# Shaping a minibinder for ribosomal protein bL21

The target is bL21, a protein of the large subunit of the bacterial ribosome.

Target sequence: MSYAIIKTGGKQYRVRQGDRLRVEKLAGDVGAEISLDSVLALGGGADLKLGDGLGLVTAKILAHGRGRKIRIWKSKRRKGYEKRQGHRQSYTEIQITALPA

The starting binder is a helical miniprotein of 74 residues: SLEKKIKKIIKKVSNRKDLKGKNYTEFRFLLEDLEEKAEEVKELDEKEQEKMFKKLLKQAKKVQKEAEKRLAKS

Predicted starting complex, target first:
Amino acid sequence: MSYAIIKTGGKQYRVRQGDRLRVEKLAGDVGAEISLDSVLALGGGADLKLGDGLGLVTAKILAHGRGRKIRIWKSKRRKGYEKRQGHRQSYTEIQITALPA
Amino acid sequence: SLEKKIKKIIKKVSNRKDLKGKNYTEFRFLLEDLEEKAEEVKELDEKEQEKMFKKLLKQAKKVQKEAEKRLAKS
């Protein structure tokens, strides 16, 4: 089973064709097909390929959203100021449509 | 044995202190894949085991070389 390791949003993911995953927010409309050019490795097949120039991973944007809201500040010590809202990370859900050959 | 050579390479790469943190995640994926495949090879008959272990050894050496290359630049 072939896979790719991609880097996006400062994080690395091991993906296979058809995989659905949440990544750091990406630009694009839901339904758009995008190309991921930070491919670090291709493996799982007859050969392991590493280095630069490994091609593109194609994905379709399924959704954009934010993670579960997590409150990290104590309201009891506040002086009526809202310095920050809850820390929610924006994400993009994608489906891997193709790996490089 | 070929299996022991593969495991030695995996151990050397995984023990590198400069591979900790976010820069390590890529190599951890690669090392885990090698370990999984090495275990799967044991389920094959002995003729296929030798053939597949030779392929895995080549892959393990590629991972080691890439780890040295990328981390030397940091």

The site combines strand residues of the target, including Y3, I5, Q12, Y13, R14 and L40, with a loop running from G44 to G51. Binder helix 2 lies against the strands, and helix 3 meets the loop. Each mutant is made from the current lead and compared with it. All structures and outcomes here are computed predictions, untested by experiment.

## D33V/E66P

Binder D33 hydrogen-bonds to target Y3 and rests against it, while E66, in helix 3, touches target L50. What happens with valine and proline in their places?

Result: The pair is predicted to be harmful, and the starting design stays. The mutant has no reliable placement on the target. Valine cannot make the side-chain hydrogen bond and proline tends to break helices, so either could be responsible.

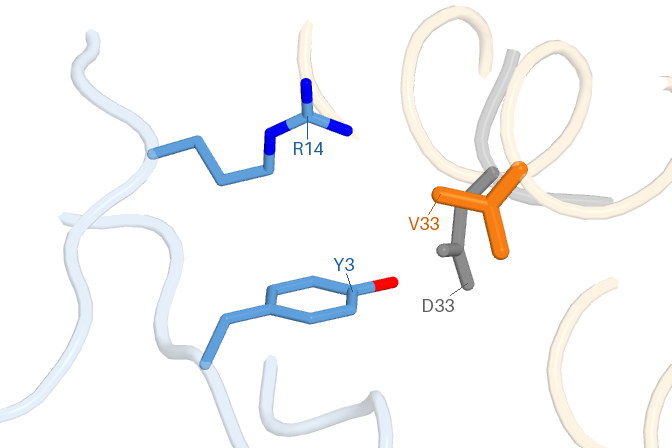
D33V near target Y3 and R14, with the mutant laid onto the earlier design's pose; the old side chain is gray, the new one orange and the target's residues blue. In every panel, a dashed line is a polar contact in that particular model; the description keeps to bonds found in a majority of the models.

## E26L

In helix 2, binder E26 lies against target I5 and L40 and makes a backbone hydrogen bond to Q12. How does leucine compare?

Result: The change is expected to enhance affinity, and E26L becomes the current lead. The contacts are the same, but I5 and L40 are nonpolar, so leucine probably covers them without the cost of stripping water from a charged group.

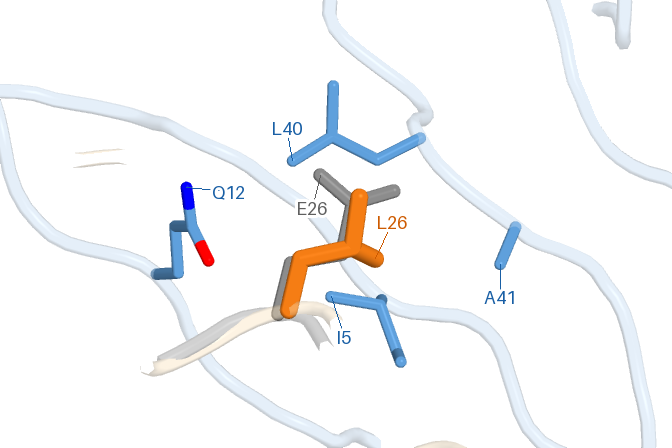
E26L with target I5, Q12, L40 and A41.

## F29E/K37Q

Binder F29 spreads across target I5, Y13 and R14, and K37, farther along helix 2, touches target G44. What do glutamate and glutamine do here?

Result: The modelled interface deteriorates, and the lead is unchanged. No dependable pose emerges. Glutamate might in principle pair with R14, but it also puts a charge beside I5 where a ring used to be. That is a plausible cause, though K37Q may contribute.

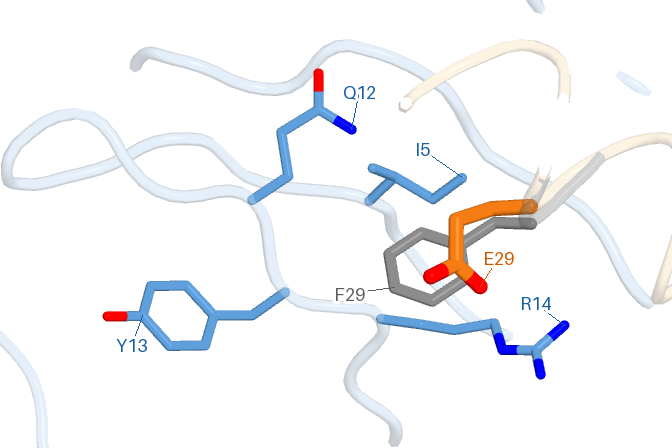
F29E with target I5, Q12, Y13 and R14.

## K62E/E66F

Binder K62 forms a salt bridge with target D47 and a hydrogen bond to the backbone of L48, while E66 leans on L50. What follows from reversing one charge and replacing the other with a ring?

Result: The pair is predicted to be harmless but no better, and is not kept. E62 only grazes target L48 and L50, while F66 contacts L50 and G51. The ring may offset the lost bonds, or neither position may matter much.

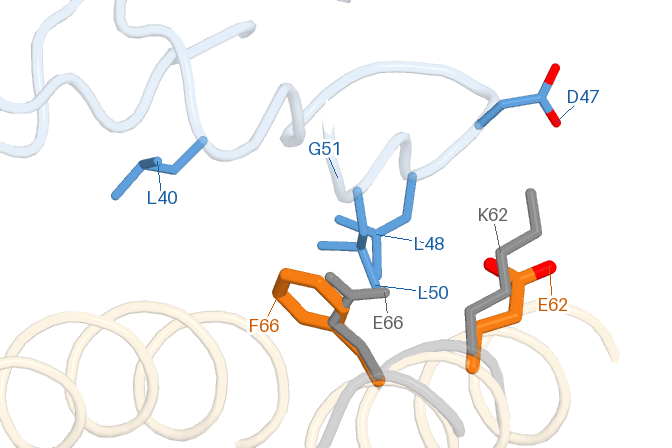
K62E/E66F with target L40, D47, L48, L50 and G51.

## R70T

Binder R70, in helix 3, just brushes target L40 and G51. Does a short threonine make a difference?

Result: The mutant is level with the lead by the score, so R70 stays. T70 has no lasting contact with the target, suggesting that the arginine's light touch contributes little.

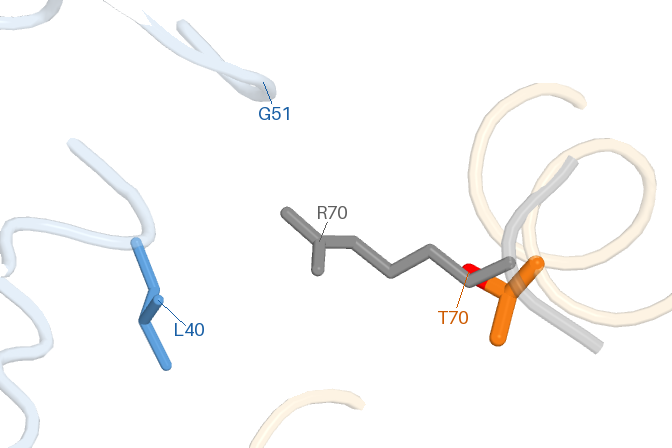
R70T with target L40 and G51.

## T25E/L30Y

Binder T25 rests on target Q12, and L30 sits against target I5 and L50. How does helix 2 respond to glutamate and tyrosine?

Result: This pair is expected to reduce affinity sharply and is discarded. The binder cannot be placed with confidence. Tyrosine may be too bulky and polar for the space by I5 and L50, but its effect cannot be separated from that of the new charge at 25.

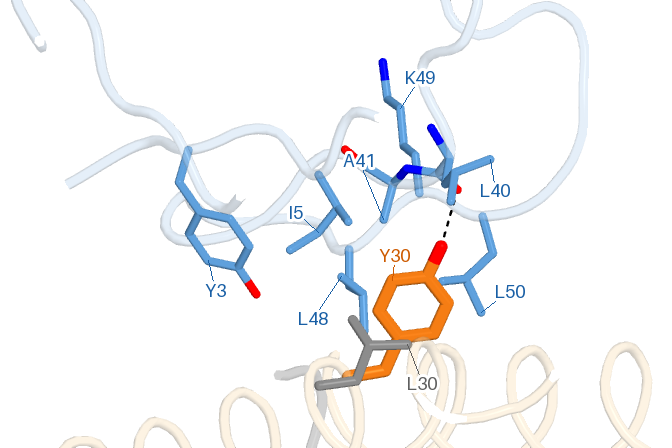
L30Y with target Y3, I5, L40, A41, L48, K49 and L50.

## E32D

Binder E32, in helix 2, makes only glancing contact with target R14. What if the acid is one carbon shorter?

Result: Predicted affinity is essentially unchanged, and E32 remains. D32 has no consistent target contact, and in this lead there seems to be little interaction to lose.

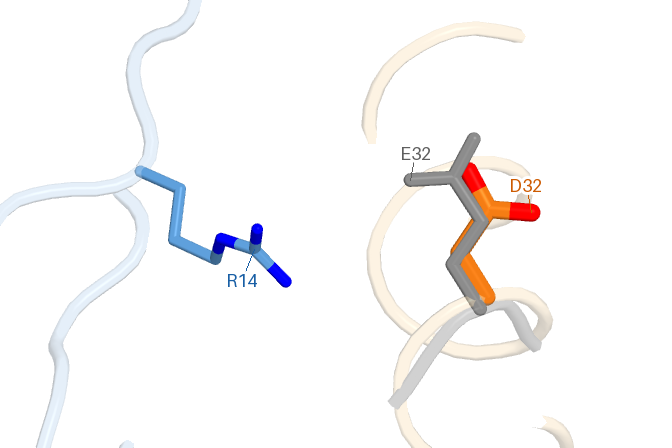
E32D with target R14.

## L26T/K62F

Binder L26 covers target I5 and L40, and K62 bonds to target D47 and L48. How do a small polar side chain at 26 and an aromatic one at 62 fare?

Result: The mutant is inferior by the score and is dropped. T26 keeps the backbone hydrogen bond to target Q12 and adds another bond to it, but leaves I5 and L40. F62 lies on target L48 and L50, and binder L30 picks up target Y3. Since K62 was replaced earlier without net harm, the lost nonpolar cover at 26 is the likelier cause, though neither change is isolated.

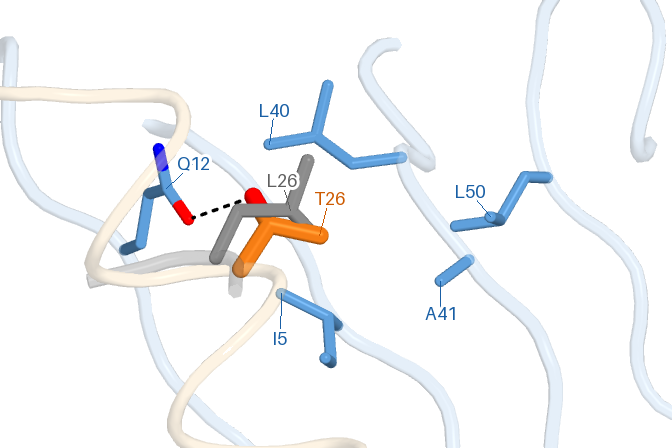
L26T with target I5, Q12, L40, A41 and L50.

## Q59M

Binder Q59, in helix 3, lies against target L48. What does methionine, similar in length but nonpolar, bring?

Result: The change is predicted to be neutral and is not carried forward. M59 touches target D47 as well as L48, so a wider contact with this loop need not mean a better design.

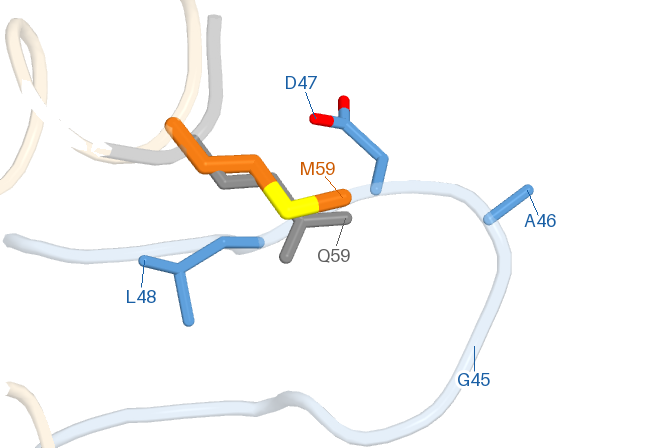
Q59M with target G45, A46, D47 and L48.

## D33I/R70M

Binder D33 hydrogen-bonds to target Y3, and R70 skims target L40 and G51. What happens when both become nonpolar?

Result: The modelled interface holds about steady, and the lead stands. I33 sits against target Y3 and R14, while M70 makes no stable contact. Binder E36 gains a salt bridge with R14, and K62 settles against target L48. These contacts may compensate for the lost hydrogen bond. Tolerance of isoleucine here also points suspicion at the proline in D33V/E66P.

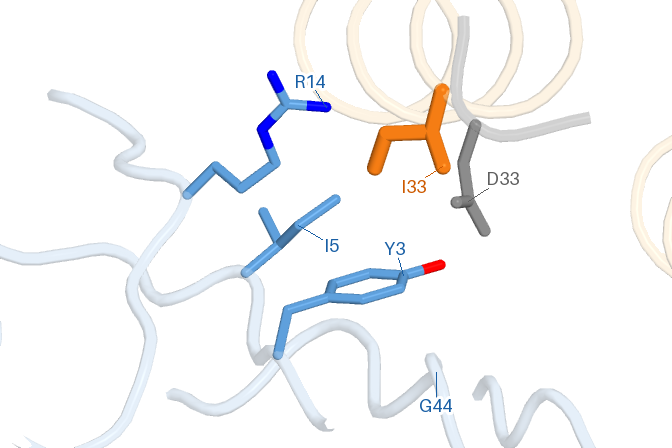
D33I with target Y3, I5, R14 and G44.

## L26F/F29W

Binder L26 contacts target I5 and L40, with a backbone hydrogen bond to Q12. One turn along, F29 contacts target I5, Y13 and R14. What comes of enlarging both?

Result: The modelled interface improves greatly, and this mutant becomes the current lead. F26 keeps I5 and L40 and reaches A41, while W29 adds Q12 to the old ring's partners. Binder E32 now forms a salt bridge with target R14, and binder D33 and K37 hydrogen-bond to the backbones of target G44 and G45, respectively. Position 26 loses its bond to Q12, and T25 eases away from that residue.

The larger rings probably cover the strands more fully and seat the helix better, though neither can claim the credit alone.

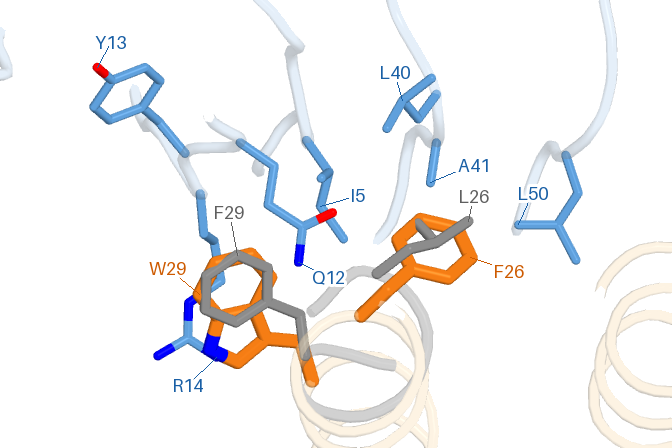
L26F/F29W with target I5, Q12, Y13, R14, L40, A41 and L50.

## F26W/L30I

Binder F26 lies on target I5, L40 and A41, and L30 now rests on target L50. What do a larger ring and a leucine isomer do?

Result: The pair is expected to reduce affinity and is set aside. W26 adds target Q12, and I30 contacts I5 and L48 instead of L50. Binder K22, E32 and D33 lose their bonds to target Q12, R14 and Y3, respectively. Either the extra bulk or isoleucine's branch near the backbone may shift the helix.

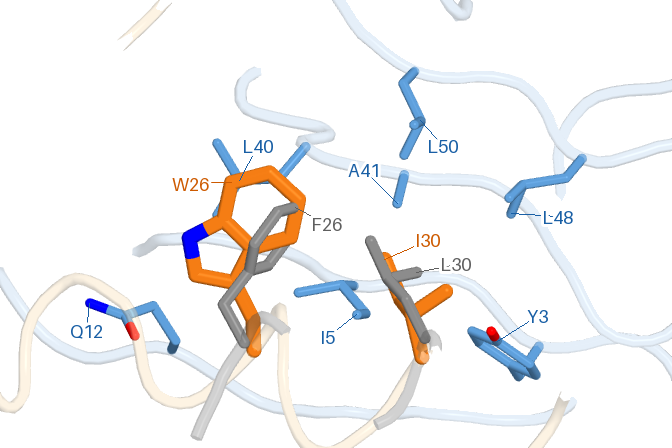
F26W/L30I with target Y3, I5, Q12, L40, A41, L48 and L50.

## V63L

Binder V63, in helix 3, lightly touches target L48 and L50. What does one more carbon do?

Result: Leucine is predicted to be harmful, so valine stays. L63 still only grazes the same residues. Meanwhile, binder L30 trades target L50 for Y3, E32 loses its salt bridge with target R14, and D33 loses its bond to target G44. The added volume may disturb neighboring helix 2.

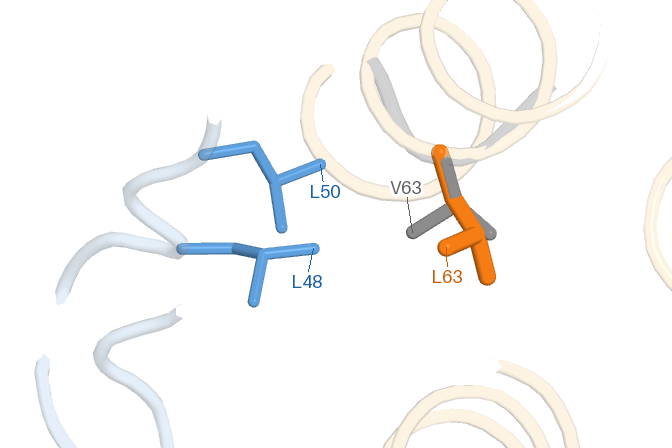
V63L with target L48 and L50.

## T25P

Binder T25, early in helix 2, now scarcely meets target Q12. How does proline behave here?

Result: By the score, this mutant is inferior, and T25 is retained. P25 touches Q12 just as lightly. The backbone hydrogen bond to Q12 passes from binder K22 to F26, and binder Q59 loses contact with target D47. Proline's rigid backbone may alter how the helix sits.

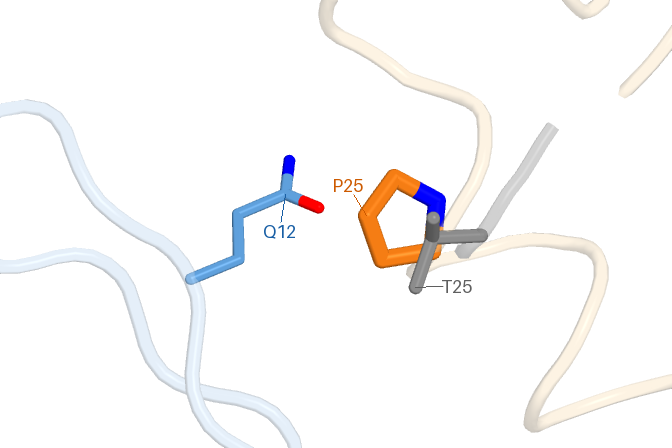
T25P with target Q12.

## W29Q

Binder W29 spans target I5, Q12, Y13 and R14. What happens with a flexible, polar glutamine?

Result: Predicted affinity falls steeply, and W29 stays. Q29 keeps I5 and R14 and makes a backbone hydrogen bond to R14, but gives up Q12 and Y13. Binder E32 loses its salt bridge, and D33 its bonds to target Y3 and G44. New contacts from binder L30 to target Y3 and from Q59 to the target's G45 backbone do not compensate. This single change suggests that the broad ring both covers the strands and steadies nearby polar contacts.

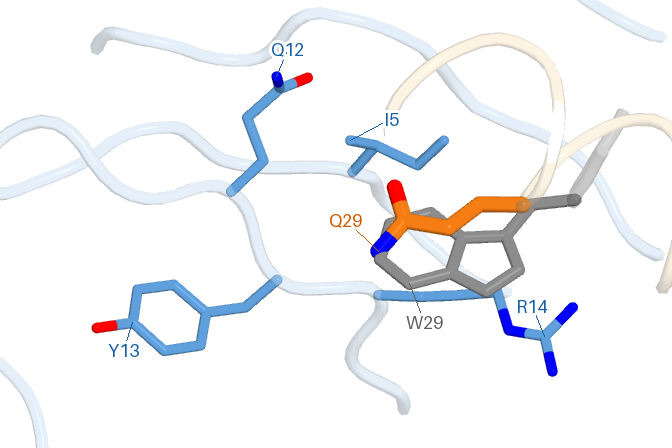
W29Q with target I5, Q12, Y13 and R14.

## V13I/K22D

Binder V13, in helix 1, has no regular contact with the target, while K22, in helix 2, makes a backbone hydrogen bond to target Q12. What do isoleucine and aspartate offer?

Result: The pair is predicted to be helpful and becomes the current lead. D22 keeps the hydrogen bond and also nestles against Q12, while I13 remains off the interface. Aspartate often stabilizes the beginning of a helix, and isoleucine could improve the binder's own packing, but the contacts do not settle which matters.

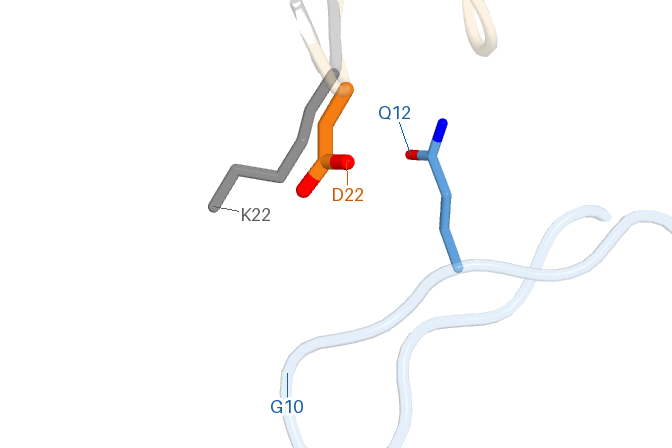
K22D with target G10 and Q12.

## What this target wants from a binder

The best design overall carries V13I/K22D/E26F/F29W. It is far superior to the start by the score, and its interface is predicted with confidence.

Final sequence: SLEKKIKKIIKKISNRKDLKGDNYTFFRWLLEDLEEKAEEVKELDEKEQEKMFKKLLKQAKKVQKEAEKRLAKS

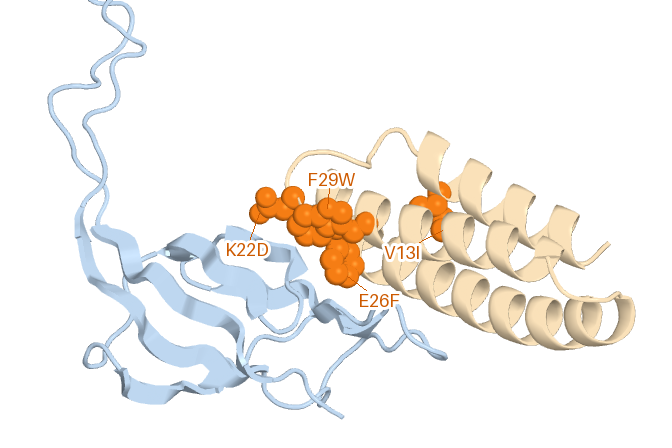
The whole final complex, with the target pale blue, the binder pale orange and side chains that differ from the start shown as orange spheres.

The predictions favor a nonpolar center on binder helix 2: phenylalanine at 26 over target I5, L40 and A41, tryptophan at 29 across target I5 and Q12 to R14, and leucine at 30 against target I5 and L50. Position 29 has the clearest case for a large aromatic side chain.

Around this center, the favored design has polar contacts: binder D22 with target Q12, E32 with R14, D33 with Y3 and G44, and K37 with G45. On helix 3, binder Q59, K62 and E66 meet the target loop. These three, like positions 33 and 70, accept some replacements without predicted gain.

The predictions argue against polar side chains at binder positions 26 and 29, proline at 25 and leucine at 63. Proline at 66, tryptophan at 26, and tyrosine or isoleucine at 30 are also suspect, though each appears only alongside another change.